Side-chain changes in a nanobody modeled against a Nakamurella heavy-metal-associated domain

The target was a heavy-metal-associated domain-containing protein from Nakamurella, possibly represented by a single domain. The modeled site spanned a helix, the loop and strand following it, and neighboring segments, and mixed nonpolar patches with charged side chains and exposed backbone.

Target sequence: MTQITSVPVLESFTTTFEVVGMTCSHCVGSVTGELTDTVLGVRNVQIDLASGEVIVVSAVPITESAATAAVEEAGYRLTPGSWR

The binder was a 120-residue nanobody, numbered sequentially along the chain rather than by an antibody scheme.

Starting sequence: EVQLVESGGGLVQAGGSLRLSCAASGFISIRRDTTWYRQAPGKEREWVAAIDSNGNIEYADSVKGRFTISRDNSKNTVYLQMNSLKPEDTAVYYCNVYEIPSIYYGKEYWGQGTQVTVSS

Backbone model:
């Protein structure tokens, strides 16, 4: 029978990178929104404003190029070499 | 109530093709991701292919070049064309839909699964 209210536990992907220039909560919202709206599979975004660290949880692996494009669209820059 | 119905599974010989459908009924946001997963006997469920409302597509390495995901918005349906099928593709295939949140949380929906069996 189709389950429409329960979520099975599935393997997810976690990706971490740094973003330069985020100084306020509006910055966090803009970056979160672009990642969620434009990068395939993004399910959750956590941002530590103090460090600029961004953690993305996704249903499928995300690409550095897609994440970079989303961050740049939000007005910020993904730190080269920070992708992990 | 949103319901997902997978169809198109069956028995096919190696090298053959099948087309799976995932049709959504009820109201569902146009901002949504659809992911096909599969689960073979004795293995963990794994993602196979995904498409979003912007048309971005990803495939698992094991199916790249053989499977094609597509969407028909007029029918609220996502397809998985599976070509050059191998016995290793034998599994139950599941459709997963994730509505992108606009306020709080996204909603996730699963279909019941459709069996694909590839004989050697």
């Amino acid at each position: 029978m189709t389950q429409i209210t329960s979520v099975p536990v599935l393997e997810s992907f976690t990706t971490t990178f740094e973003v330069v220039g985020m100084t306020c909560s509006h910055c966090v919202g803009s970056v979160t929104g672009e990642l969620t709206d434009t990068v395939l599979g993004v399910r959750n975004v956590q941002i530590d404003l103090a460090s600029g660290e961004v953690i993305v949880v996704s249903a499928v692996p995300i690409t550095e190029s897609a994440a970079t494009a989303a961050v740049e669209e939000a007005g910020y820059r993904l730190t080269p070499g920070s992708w992990r | 109530e949103v319901q997902l119905v997978e169809s198109g599974g069956g028995l096919v010989q190696a090298g053959g093709s099948l087309r799976l459908s995932c049709a959504a009924s009820g109201f569902i946001s146009i901002r949504r991701d659809t992911t096909w997963y599969r689960q073979a006997p004795g293995k963990e469920r794994e993602w196979v292919a995904a498409i979003d409302s912007n048309g971005n597509i990803e495939y698992a390495d094991s199916v790249k070049g053989r499977f094609t995901i597509s969407r028909d918005n007029s029918k609220n349906t996502v397809y998985l064309q599976m070509n050059s099928l191998k016995p290793e593709d034998t599994a139950v295939y599941y459709c997963n839909v994730y509505e992108i949140p606009s306020i709080y949380y996204g909603k996730e929906y699963w279909g019941q699964g459709t069996q694909v069996t590839v004989s050697s």

Initially, binder framework residues Y37, R45 and W110 lay against target L10, and binder W47 covered target F13, V60 and P61. The CDR1 and CDR2 loops met target residues D37 to G41, while CDR3 engaged target R43. All structures were computed, so every effect on binding is a prediction and not a measurement.

Variant 1. D52V in CDR2 and E108V in CDR3 made predicted binding much weaker than in the starting design. Binder D52 had rested against target L40, and binder E108 had formed a salt bridge with target R43. The variant could not be placed reliably. Valine cannot pair with arginine, which may have contributed, but the two changes were not separated.

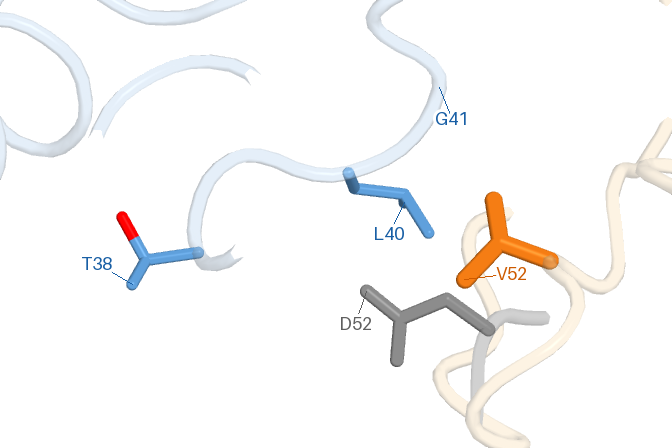
D52V near target T38, L40 and G41, with the old side chain gray, the new one orange and target residues blue. These views use one predicted model apiece and draw its polar contacts as dashes; only those that persist from model to model count as bonds in the text.

Variant 2. With I57V in CDR2 and I100Q in CDR3, the score was essentially unchanged. Either residue at binder position 57 only grazed target L40. Binder I100 had brushed target T36 and D37, and glutamine brushed T36, V42 and R43. Binder I103 gained packing on target T32 and G33 without an overall benefit, and the starting design was retained.

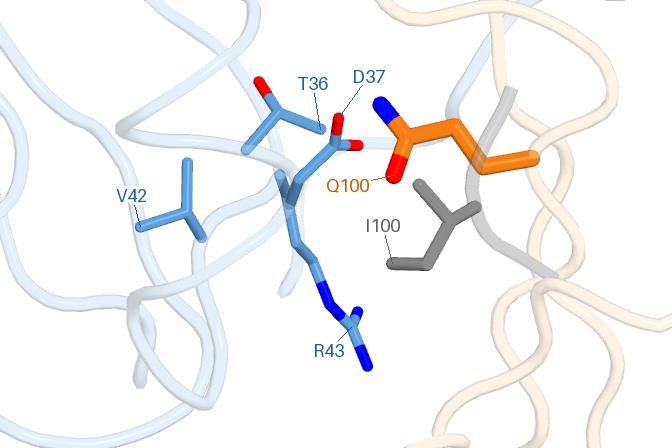
I100Q beside target T36, D37, V42 and R43.

Variant 3. The CDR1 changes R31Y and D33I were computed to be highly unfavorable. Binder R31 had made a salt bridge with target D37, and binder D33 a hydrogen bond to the backbone of target G41. No dependable binding arrangement emerged. Tyrosine lacks the positive charge and isoleucine has no polar group, so either loss could have been responsible.

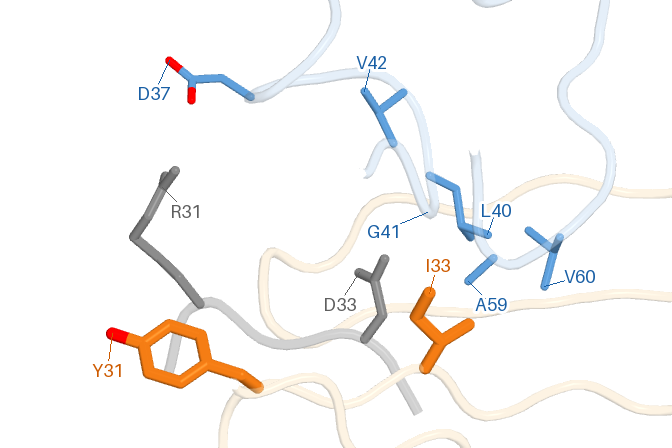
R31Y and D33I with target D37, L40, G41 and V42.

Variant 4. Combining D52F with Y98K in CDR3 was far inferior by the score. Binder D52 had contacted target L40, and the ring of binder Y98 had lain against target R43. The variant's position on the target was uncertain. Phenylalanine may have crowded the interface, or lysine may have been repelled by the arginine.

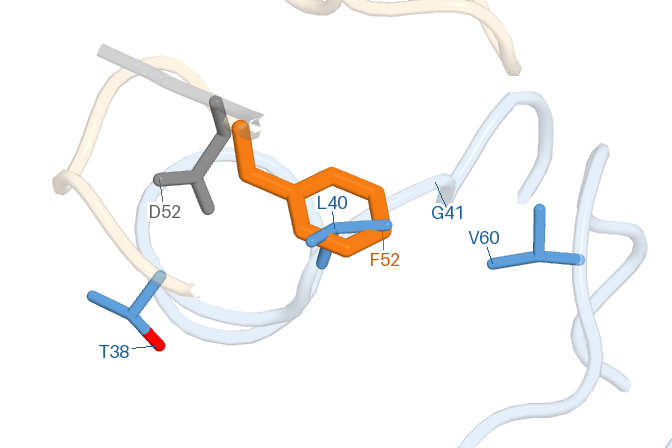
D52F near target T38, L40, G41 and V60, with the variant superimposed on the earlier design's pose.

Variant 5. Y98R and Y109F, both in CDR3, gave much weaker predicted binding. Binder Y109 had no stable target contact, whereas Y98 had packed against target R43, and the variant yielded no credible complex. Replacing that ring with a like-charged residue was the likelier cause, although it was not isolated.

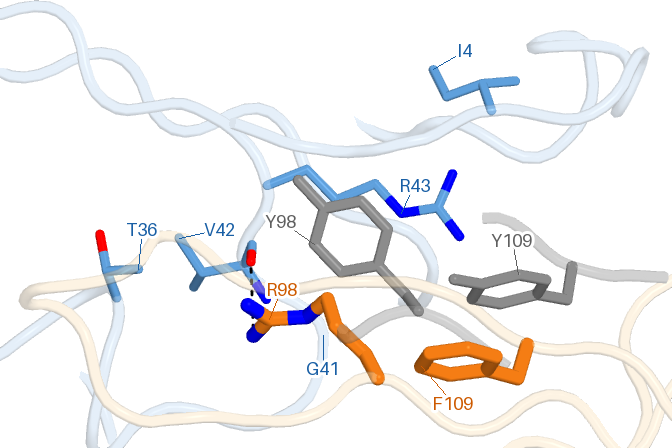
Y98R and Y109F with target T36, G41, V42 and R43.

Variant 6. E108D alone was superior by the score and became the best design so far. The salt bridge to target R43 was present before and after. Aspartate is one methylene shorter than glutamate and may have held the charge in place with less flexibility, though the contacts themselves did not show why it scored higher.

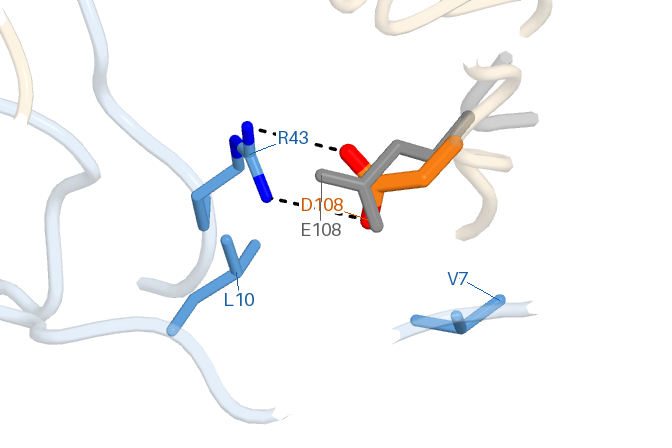
E108D beside target V7, L10 and R43.

Variant 7. On the E108D background, the CDR3 changes Y98Q and I103G were computed to be strongly unfavorable. Binder Y98 had packed on target R43 and binder I103 on target T36, and no reliable placement remained. Glutamine is neutral, so charge repulsion could not explain this result. Loss of the ring, or of isoleucine's bulk in a now more flexible loop, could.

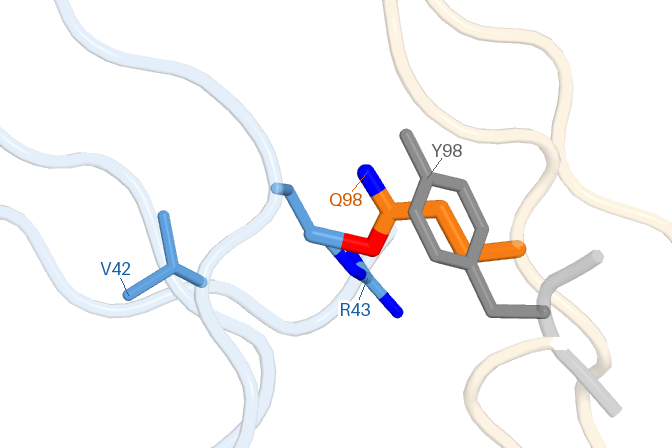
Y98Q beside target V42 and R43.

Variant 8. E58A in CDR2 with S102N in CDR3 gave stronger predicted binding, and both were carried forward. Binder E58 had packed against target L40, which alanine only grazed, and binder position 102 made no stable contact in either form. The nanobody shifted, and its W47 gained a backbone hydrogen bond with target E11. Removing a charge beside a leucine may have helped, but neither change could be credited alone.

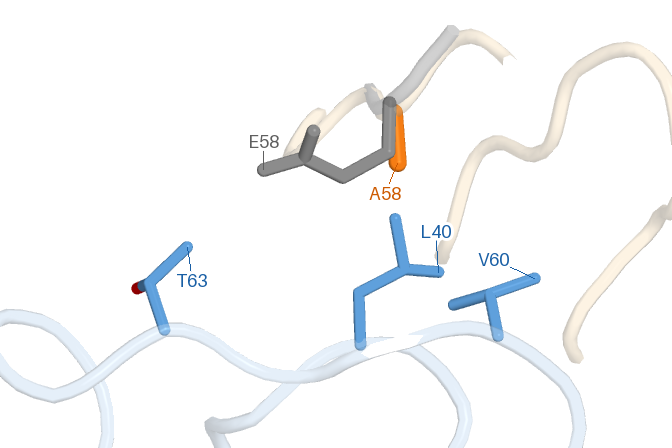
E58A near target L40, V60 and T63.

Variant 9. Adding R32N in CDR1 and P101L in CDR3 was computed to be favorable, giving a new best design so far. Neither position held a steady target contact before or after. However, binder I103 gained packing against G29, T32 and G33 on the target helix. The effect was probably indirect, perhaps through a change in loop shape, and could not be assigned to one change.

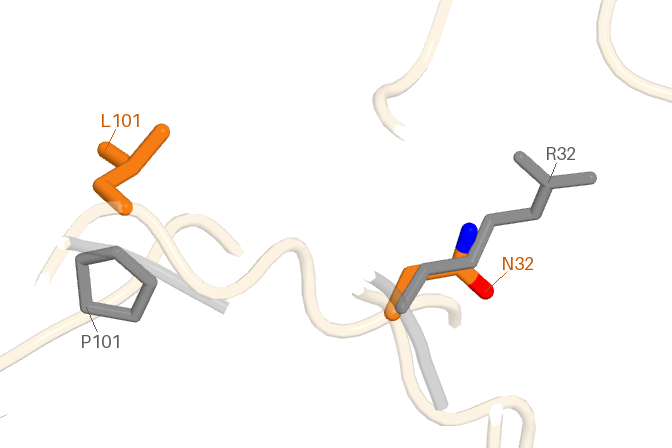
R32N and P101L, with no target residue close enough to be drawn.

Variant 10. D33I together with Y98S was markedly inferior by the score. Binder D33 had hydrogen-bonded to the backbone of target G41, while binder Y98 both packed on target R43 and hydrogen-bonded to its backbone. The modeling did not settle on a complex. Isoleucine cannot make the first bond, and serine is probably too short to stand in for tyrosine.

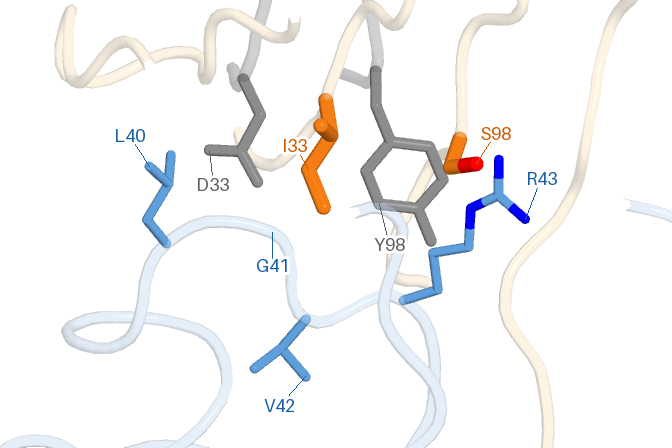
D33I and Y98S with target L40, G41, V42 and R43.

Variant 11. Predicted binding was weaker with D108N alone. The salt bridge from binder position 108 to target R43 disappeared, as did the hydrogen bond from binder N96 to that arginine. Binder D33 formed a salt bridge with R43 instead, which did not make up the difference. Because asparagine nearly matches aspartate in size, the result pointed to the negative charge as the useful feature.

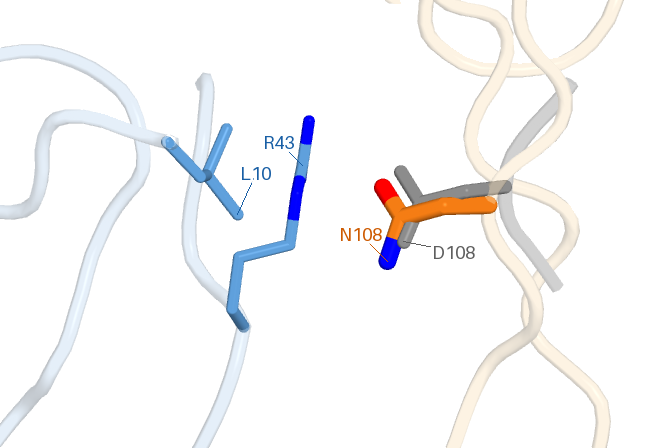
D108N beside target L10 and R43.

Variant 12. The CDR3 pair N102Y and I103T was inferior by the score. Binder N102 had lightly touched target T36, and tyrosine made no lasting contact. Binder I103 had covered target G29, T32 and G33 and formed a backbone hydrogen bond with T36, whereas threonine kept only the T32 packing. The smaller, more polar residue probably suited this helix face less well, though N102Y may also have contributed.

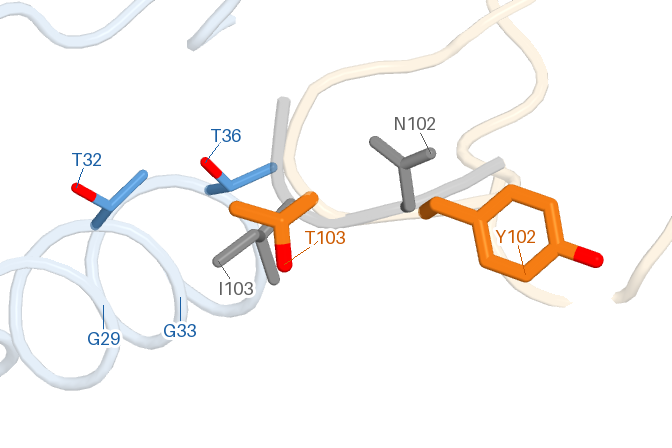
N102Y and I103T with target G29, T32, G33 and T36.

Variant 13. Y98K by itself made predicted binding far weaker. The tyrosine had supplied packing and a hydrogen bond to the backbone of target R43, and with lysine there was no trustworthy pose. This change alone could therefore account for variant 4, leaving the effect of D52F unknown. Since neutral replacements had also fared poorly, albeit in pairs, loss of the tyrosine was a more consistent explanation than repulsion alone.

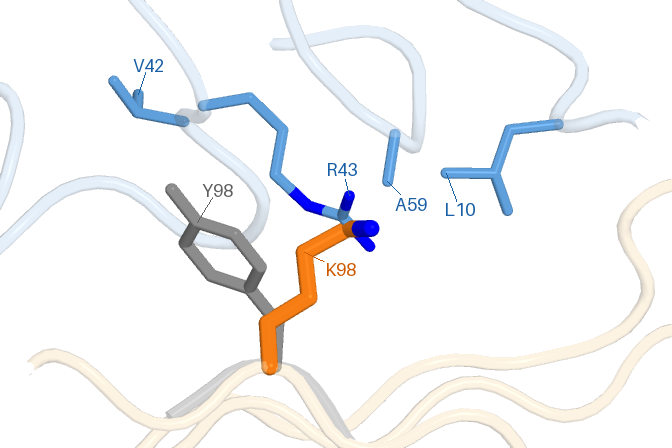
Y98K near target L10, V42, R43 and A59, with the variant superimposed on the earlier design's pose.

Variant 14. I100P was computed to be very unfavorable. Binder I100 had only skimmed target T36, and proline made no steady contact. Elsewhere, binder R31, D33 and A50 lost their respective contacts with target D37, G41 and L40. Binder A58 gained packing on L40, and binder Y104 a backbone hydrogen bond with target N44. As glutamine had been tolerated here in variant 2, proline's constrained backbone probably reshaped CDR3 and disturbed the wider interface.

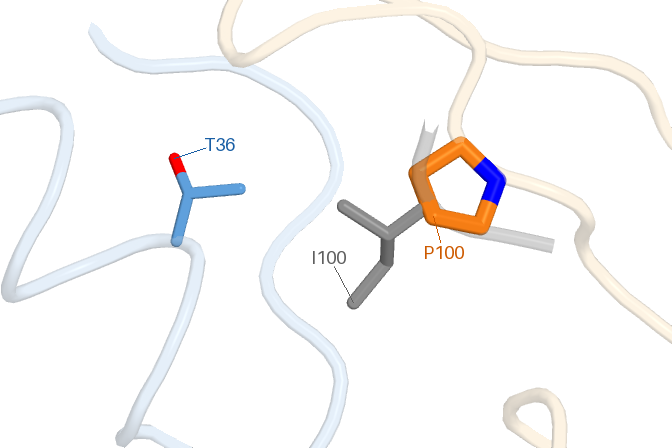
I100P near target T36.

Variant 15. I103P and Y105E in CDR3 were about neutral by the score and were not kept. Binder P103 retained packing on target T32 and G33 and the backbone hydrogen bond with T36, but lost G29. Binder position 105 had no stable contact either way, and binder R45 lost its packing on target P8. Proline's nonpolar ring apparently substituted adequately for isoleucine.

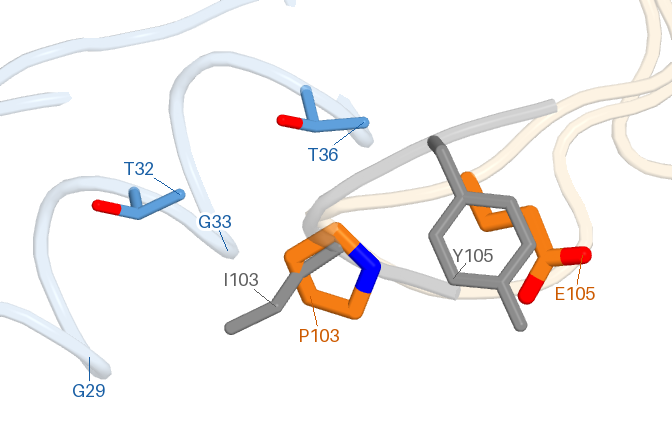
I103P and Y105E with target G29, T32, G33 and T36.

Variant 16. Pairing I103P with K107R in CDR3 left predicted binding about the same, and neither change was adopted. Proline again kept the contacts with target T32, G33 and T36 while giving up G29. Neither lysine nor arginine at binder position 107 engaged the target steadily. This supported a tolerance for proline at position 103, unlike position 100.

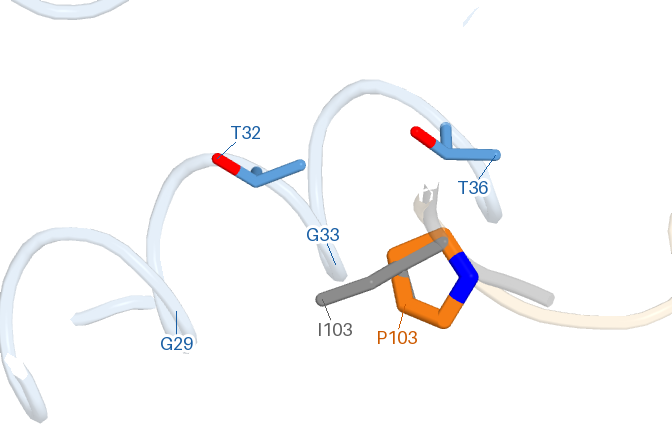
I103P against target G29, T32, G33 and T36.

The best design overall was variant 9, carrying R32N, E58A, P101L, S102N and E108D. It was far superior to the start by the score, and its interface was predicted with moderate confidence.

Final sequence: EVQLVESGGGLVQAGGSLRLSCAASGFISIRNDTTWYRQAPGKEREWVAAIDSNGNIAYADSVKGRFTISRDNSKNTVYLQMNSLKPEDTAVYYCNVYEILNIYYGKDYWGQGTQVTVSS

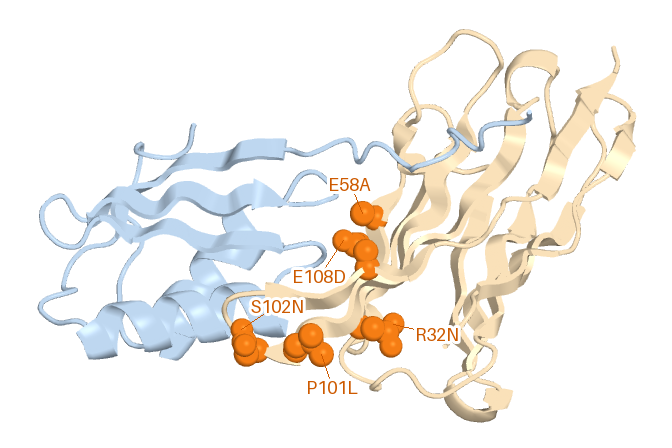
The final complex, with the target pale blue, the binder pale orange and side chains differing from the start as orange spheres.

The predictions favored a binder that surrounded target R43 with tyrosine at position 98, a hydrogen-bonding asparagine at 96 and a negative charge at 108, preferably aspartate. They also favored a nonpolar residue at binder position 103, isoleucine or proline, against the target helix around T32 and G33. Binder R31 and D33 appeared worth keeping as polar partners for target D37 and the G41 backbone, although neither was changed alone.

The remaining interface included binder A50, D52 and N56 around target L40, and hydrogen bonds from binder N54 and N56 to the target backbone at D37 and T38. Framework residues Y37, R45, W47 and W110, which were never varied, covered the nonpolar target residues P8, L10, F13, V60 and P61. The predictions argued most clearly against replacing binder Y98, neutralizing position 108 or introducing proline at 100, and more tentatively against glycine or threonine at 103.